A nanobody against a Listeria DUF2577 domain-containing protein

The starting design was a nanobody modelled against a DUF2577 domain-containing protein from Listeria, with its three binding loops, the CDRs, spread over several target strands and the loops beside them.

Target, possibly one domain of the protein: MRYDDINPAFDALQENITTASPYIVGVFAPESTVYISLNGEHRHAVNTDIGGLFEYDLVHLDVGDVVLFYVKNGTEYAVFFEERIRE

Starting nanobody: EVQLVESGGGLVQPGGSLRLSCAASGFTFSDSAMAWFRQAPGKEREGVSGILIGSGGAYYADSVKGRFTISSDNAKNTVYLQMNSLRPEDTAVYYCARYDLSRRREGGGISIDYWGKGTLVTVSS

Co-folded model of the target and the binder:
């Protein structure tokens, strides 16, 4: 169950990201690269599989952190989703 | 035991519509992602659309975006693919596939672990 204020039509994630469970499972274009940052810093590349699934372990989070998800268009990075850590 | 059963395929004219169903059993549906793939004769199997059952988040291949819609009925453990504005190049066997997303807690990677038998869609004038 996702937080009430997240629009399912634009949601990229399977479940809420929390300090107790700092793991990401999400969906994007197949065989593509998603970039993930914590608070806008140090974008990390992860790859999606043949079905568009990706995963990433953030290891440690604090309440108030913002996890940002990007796609790279040429030399530019565009945010397509973000999640604020609430618990 | 996990079972995935596709239905709804058939012969349709270009511009027509079909709705595919994938009835799932043998696993906790909410711990899954479900995806549709297709394979045309002589081609590699390719991803069409996927859905995260826990959230409803969905993906579409560029070739079908705007024409196909993936959805789920979690009470019936069923995933649908609504295919509109069909074209001859959409002709293929369509398969549903399942990811077990609960395995990431054990340090395992996420991958497809079950495939359906497929349902044939033919788009021809």
């Amino acid at each position: 169950m996702r937080y009430d204020d997240i629009n399912p039509a634009f949601d990229a994630l399977q479940e809420n990201i929390t300090t107790a469970s700092p793991y990401i499972v999400g969906v994007f274009a197949p065989e593509s690269t998603v970039y993930i940052s914590l608070n806008g810093e140090h974008r990390h590349a992860v790859n999606t599989d043949i079905g568009g699934l990706f995963e990433y372990d953030l290891v440690h989070l604090d309440v108030g952190d913002v996890v940002l998800f990007y796609v790279k268009n040429g030399t530019e990075y565009a945010v397509f989703f973000e999640e604020r850590i609430r618990e | 035991e996990v079972q995935l059963v596709e239905s709804g395929g058939g012969l349709v004219q270009p511009g027509g519509s079909l709705r595919l169903s994938c009835a799932a059993s043998g696993f906790t549906f909410s711990d899954s992602a479900m995806a549709w793939f297709r394979q045309a004769p002589g081609k590699e199997r390719e991803g069409v659309s996927g859905i995260l059952i826990g959230s409803g988040g969905a993906y579409y291949a560029d070739s079908v975006k705007g024409r196909f819609t993936i959805s789920s009925d979690n009470a019936k453990n069923t995933v649908y693919l609504q295919m509109n504005s069909l074209r001859p190049e959409d002709t293929a066997v369509y398969y549903c596939a399942r990811y077990d997303l609960s395995r990431r807690r054990e340090g395992g990677g996420i991958s497809i672990d079950y495939w359906g038998k497929g349902t044939l869609v033919t788009v021809s004038s």

Residues are numbered sequentially along each chain, not by an antibody scheme. All structures and all effects of substitutions were computed, not measured.

The binder's CDR2 laid L52 against target L13, Q14, G26 and V27, and Y59 along target F28, A29 and P30. A33 in CDR1 touched target L53, and framework F37 covered target I50 and G51. From CDR3, Y99 hydrogen-bonded to target D49, while L101, R104 and I110 gathered around target V25.

In round 1, the outcome of D31->H/S32->Q/R104->M was a predicted loss of binding. In CDR1, D31 had made no steady contact and S32 had only grazed target Q14. Binder R104 had formed a salt bridge with target E15 and rested on target Y23 and V25. Methionine cannot keep that charge pair, a plausible cost, but the variant could not be placed reliably and no substitution was isolated. The starting design remained the incumbent, the best so far and the basis for the next round.

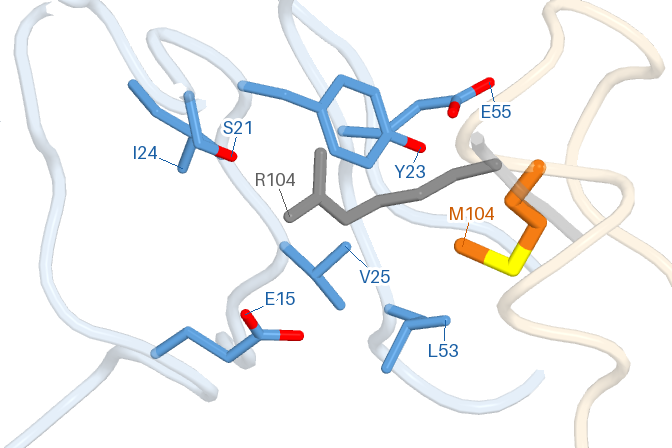
R104->M near target E15, Y23 and V25, with the old side chain gray, the new one orange and target residues blue. Only one of the repeated predictions is pictured each time, with dashes for its possible hydrogen bonds; the text counts only contacts that most of the models share.

Under L52->I/S55->D/Y59->F, in round 2, predicted binding was far worse, and the variant was dropped. These CDR2 residues had all touched the target, S55 lying against target R2 and Q14 and hydrogen-bonding to the backbone of target L13. With no dependable pose, the altered branching at 52, the new charge at 55 and the missing hydroxyl at 59 all remained possible causes.

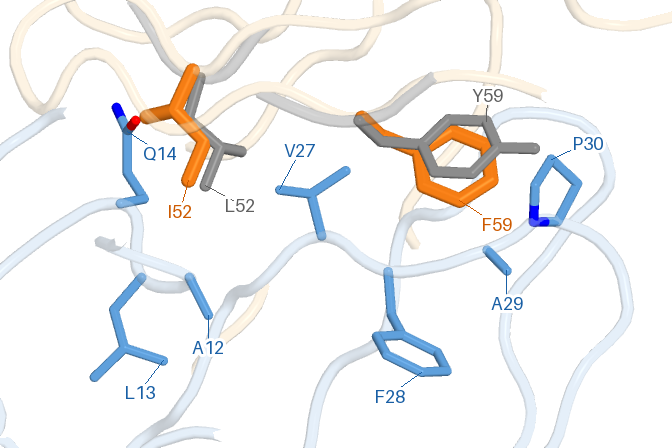
L52->I/Y59->F, laid onto the earlier design's pose, near target L13, Q14, V27, F28 and P30.

Round 3 brought A33->Y, which was likely an improvement in modelled binding. The alanine in CDR1 had reached only target L53. Tyrosine kept that contact, extended to target V27 and G51, and hydrogen-bonded to the G51 backbone. The ring apparently filled spare room, outweighing the loss of binder L52's contact with target G26 and binder G54's backbone bond to target Q14. This became the incumbent.

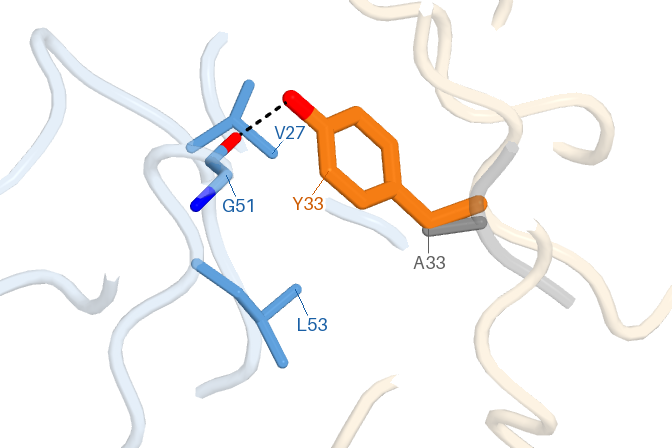
A33->Y with target V27, G51 and L53.

The outcome of G57->W in round 4 was a loss of computed binding. The CDR2 glycine had just brushed target P8 and D11, whereas tryptophan lay against target D11, A12 and V27. However, binder Y33 left target L53, and binder S55 lost its hold on target R2 and the L13 backbone. Fitting the large ring seemed to cost more than it returned, and glycine stayed.

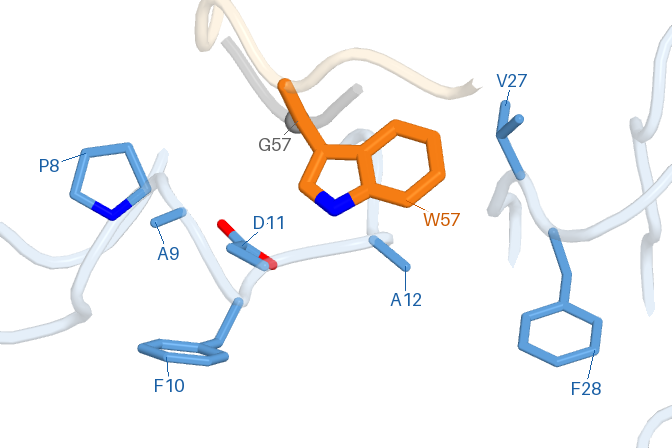
G57->W beside target P8 through A12, V27 and F28.

Under L101->E, in round 5, binding was predicted to be much worse. This CDR3 leucine had sat among target Q14, V25 and L53. The variant had no trustworthy pose, but a carboxylate on that largely nonpolar patch would presumably give up water without finding a countercharge. Leucine was kept.

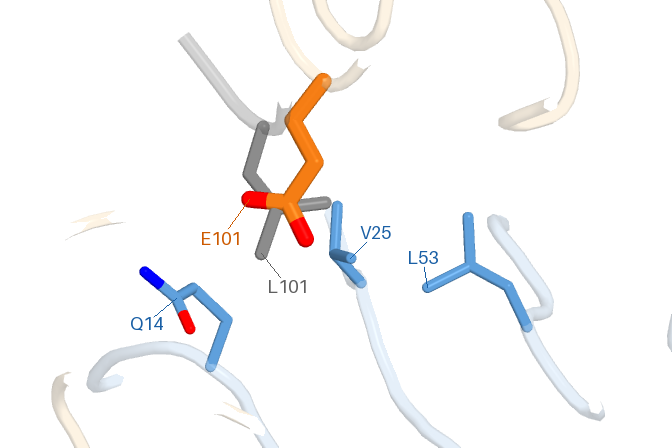
L101->E, laid onto the earlier design's pose, with target Q14, V25 and L53.

In round 6, S30->D/I53->T/I110->G was likely a major setback for predicted binding, and it was discarded. Binder S30 had only skimmed target Q14, and binder I53 had no lasting contact. I110 in CDR3 had pressed against target V25, L53 and E55, its backbone hydrogen-bonding to E55. Glycine removes that side chain and loosens the backbone, making it the natural suspect, though the variant could not be positioned with confidence and its substitutions were not separated.

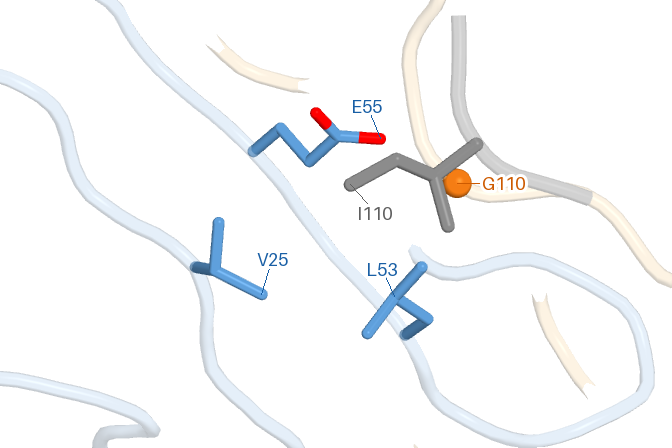
I110->G with target V25, L53 and E55.

The outcome of Y59->V in round 7 was a predicted gain in binding. The CDR2 tyrosine had stretched along target F28, A29 and P30, while valine settled against target V27 and F28. A compact nonpolar group may have suited the surface near V27 better than a long ring suited the adjoining loop. The new incumbent carried Y33 and V59.

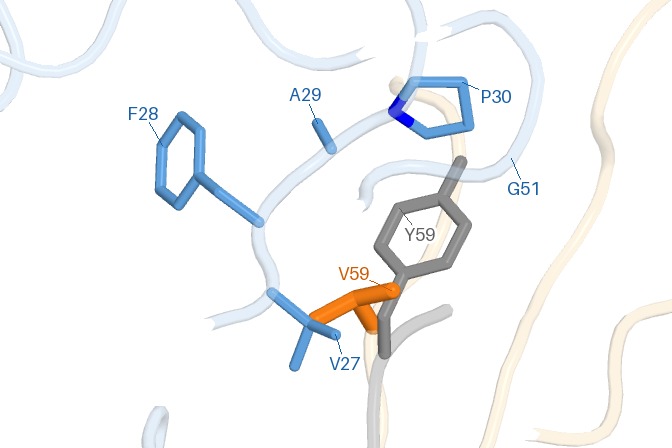
Y59->V with target V27, F28, A29 and P30.

Under R103->P, in round 8, modelled binding was worse. Neither residue at this CDR3 position touched the target consistently, yet binder I110 lost its backbone hydrogen bond to target E55. Proline restricts backbone geometry, so it probably acted through the shape of the loop. Arginine stayed.

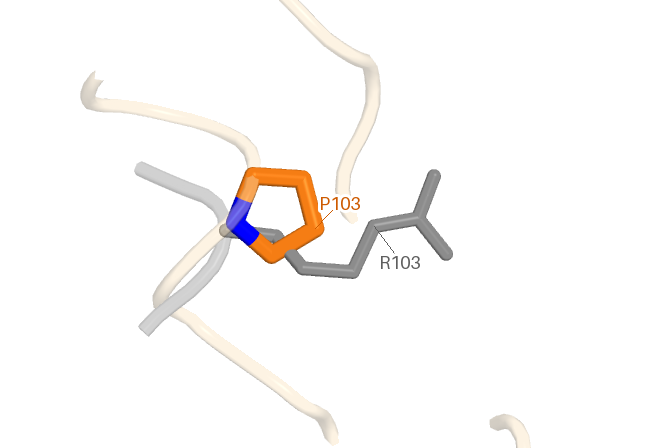
R103->P, with no target residue near enough to be drawn.

Round 9 brought L52->K, likely a severe setback for computed binding. Leucine had nestled against target L13, Q14 and V27. Lysine hydrogen-bonded to the backbones of L13 and Q14, but left V27 and put its positive charge near target R2. Despite some new CDR3 contacts, binder Y33 lost its packing against target G51, binder S55 its bond to target L13, and binder I110 its contact with target V25. Repulsion and lost packing plausibly outweighed the new bonds, and the incumbent stood.

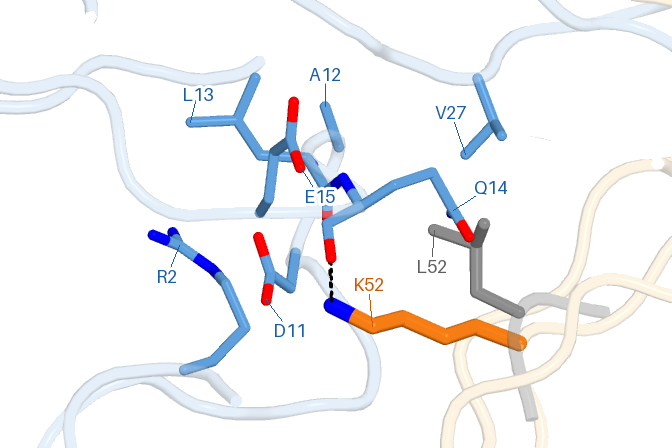
L52->K near target R2, L13, Q14 and V27.

In round 10, the outcome of G57->W/R103->P/I110->G was a large predicted loss of binding. The set added bulk near target P8 and D11, constrained CDR3, and removed the side chain covering target V25, L53 and E55. No reliable pose emerged to show which mattered most, and the set was dropped.

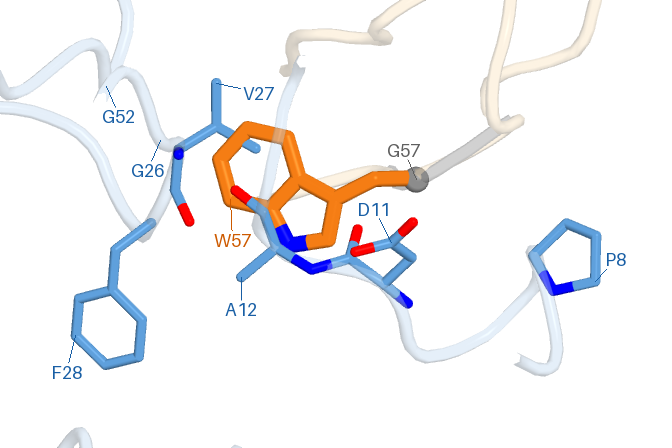
G57->W, laid onto the earlier design's pose, near target P8, D11, A12 and V27.

Under L52->K/G57->W/I112->T, in round 11, predicted binding was better, and the nanobody shifted on the target. Binder K52 kept the leucine's contact with target V27 and hydrogen-bonded to target Q14 and the backbones of D11 and L13. Binder W57, where glycine had hardly made contact, lay along target A9 through A12 and bonded to the backbone of target V27. T112 in CDR3 gave up the isoleucine's contact with target I50.

In this pose framework R45 met target I50, and the backbone of framework G47 bonded to target E31, although binder E46 came close to that like charge. Binder Y33 lost packing against target G51 and L53, and binder S55 lost its bond to target L13. The lysine and tryptophan had each fared poorly alone, so they may have supported each other in the new pose, but the threonine's share was never isolated. All three entered the incumbent.

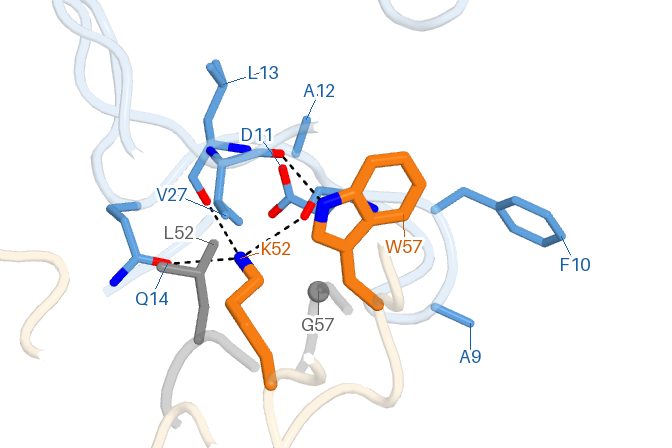
L52->K/G57->W with target A9 through Q14 and V27.

In round 12, K52->I was likely a large setback for modelled binding. Isoleucine still touched target V27, but its side chain could not hydrogen-bond to target D11, L13 or Q14, and framework G47 lost its bond to target E31. This suggested that the lysine's amino group helped hold the new pose. Lysine was retained.

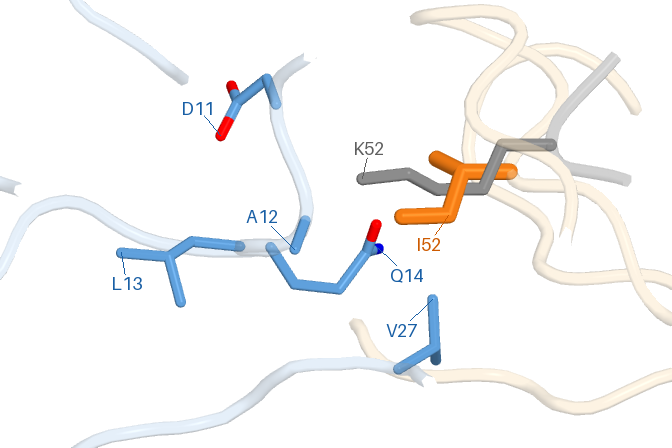
K52->I with target D11, L13, Q14 and V27.

The outcome of Y99->P in round 13 was a loss of predicted binding. The CDR3 tyrosine had hydrogen-bonded to target D49 and covered target D49, I50 and G51, while proline made no steady contact. Binder K52 also lost its bond to target Q14, and binder V59 left target V27. New contacts from binder W57 to target F80 and binder I110 to target D49 apparently did not compensate, so tyrosine stayed.

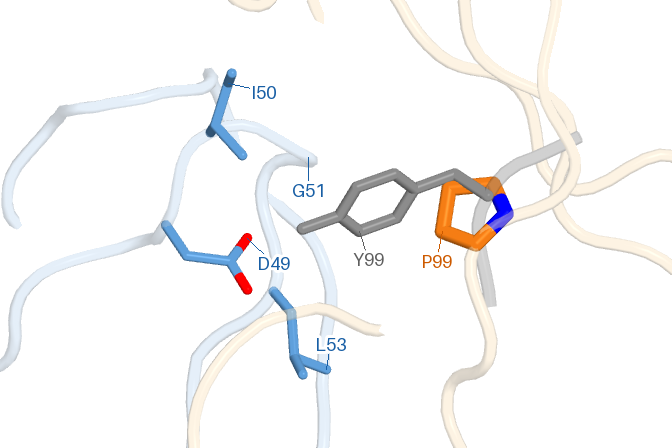
Y99->P with target D49, I50, G51 and L53.

Under Y99->R, in round 14, computed binding was far worse. Arginine formed a salt bridge with target D49 and touched target L53, but did not replace the ring's cover of target I50 and G51. Binder K52 and V59 suffered the same losses as with proline, and binder R103 lost a salt bridge to target D57. Both rounds pointed to the value of the tyrosine's fit, though the contacts did not explain why arginine fell further. The incumbent was unchanged.

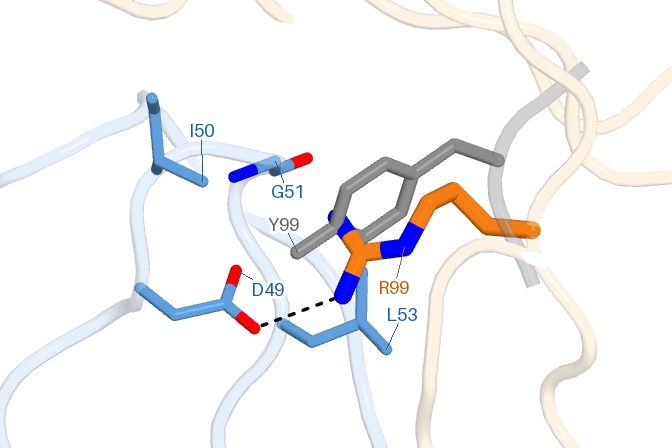
Y99->R with target D49, I50, G51 and L53.

Round 15 brought K52->T/V59->I/R104->N, likely a heavy setback for predicted binding. Threonine bonded to target Q14 but no longer reached the backbones of target D11 and L13. Isoleucine kept target F28 and traded V27 for P30. Asparagine lost the arginine's salt bridge with target E55 and its hydrogen bonds to target L53 and E55. The pose shifted, bringing new contacts for binder W57 and Y99 but parting framework R45 and G47 from the target. Shorter side chains at 52 and 104 may have been responsible, though neither change was tested alone. The set was discarded.

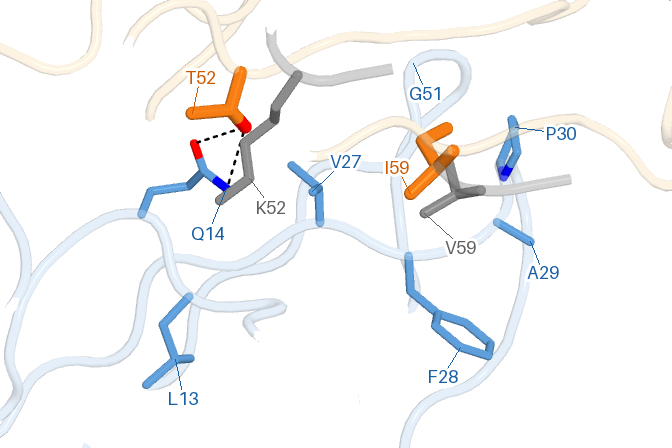
K52->T/V59->I near target L13, Q14, V27, F28 and P30.

In round 16, the outcome of Y33->R/Y99->E/L101->H was a large loss of expected binding, and the incumbent stood. The original residues had together covered target Q14, V27, D49, I50, G51 and L53. The variant could not be placed reliably, but putting polar and charged groups on this largely nonpolar surface, including an acid near target D49, was a plausible cause.

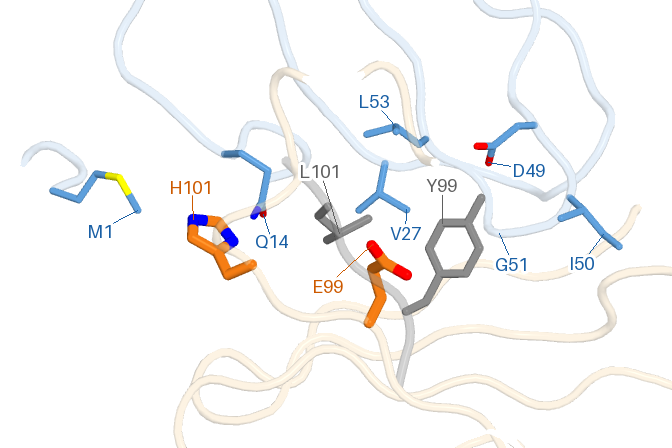
Y99->E/L101->H, laid onto the earlier design's pose, near target Q14, V27, D49 and L53.

The best design overall came from round 11. It carried A33->Y/L52->K/G57->W/Y59->V/I112->T, had a confidently modelled interface, and was predicted to bind far better than the start.

Final nanobody: EVQLVESGGGLVQPGGSLRLSCAASGFTFSDSYMAWFRQAPGKEREGVSGIKIGSGWAVYADSVKGRFTISSDNAKNTVYLQMNSLRPEDTAVYYCARYDLSRRREGGGISTDYWGKGTLVTVSS

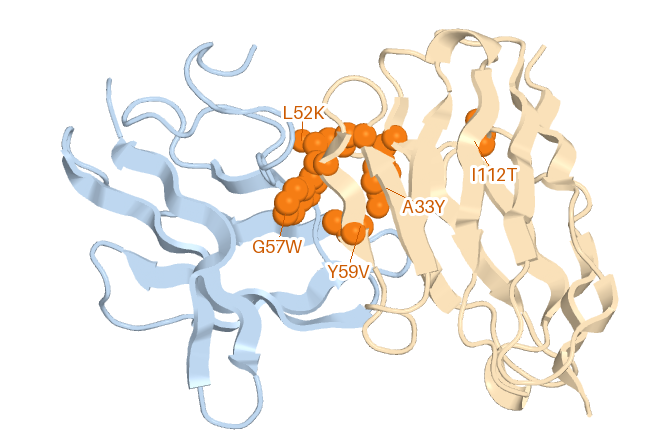
The whole final complex, with the target pale blue, the binder pale orange and side chains that differ from the start as orange spheres.

The predictions favored a binder that covered target V27 and the stretch from D49 to L53 with uncharged side chains: tyrosines at 33 and 99 that both packed and hydrogen-bonded, leucine at 101, and a compact valine at 59. Along the target loop from P8 to Q14, they favored lysine at 52 as a long hydrogen-bond donor and tryptophan at 57 as a broad ring, but only when these arrived together with threonine at 112. In that pose, binder R103, R104 and R105 supplied positive charge to the acidic patch of target E55 and D57.

The predictions disfavored glutamate at binder position 101, arginine at 99 despite its salt bridge, proline at 99 or 103, and a nonpolar replacement for the established lysine at 52. Sets that removed binder R104 or I110 also fared poorly, which argued more tentatively for keeping both.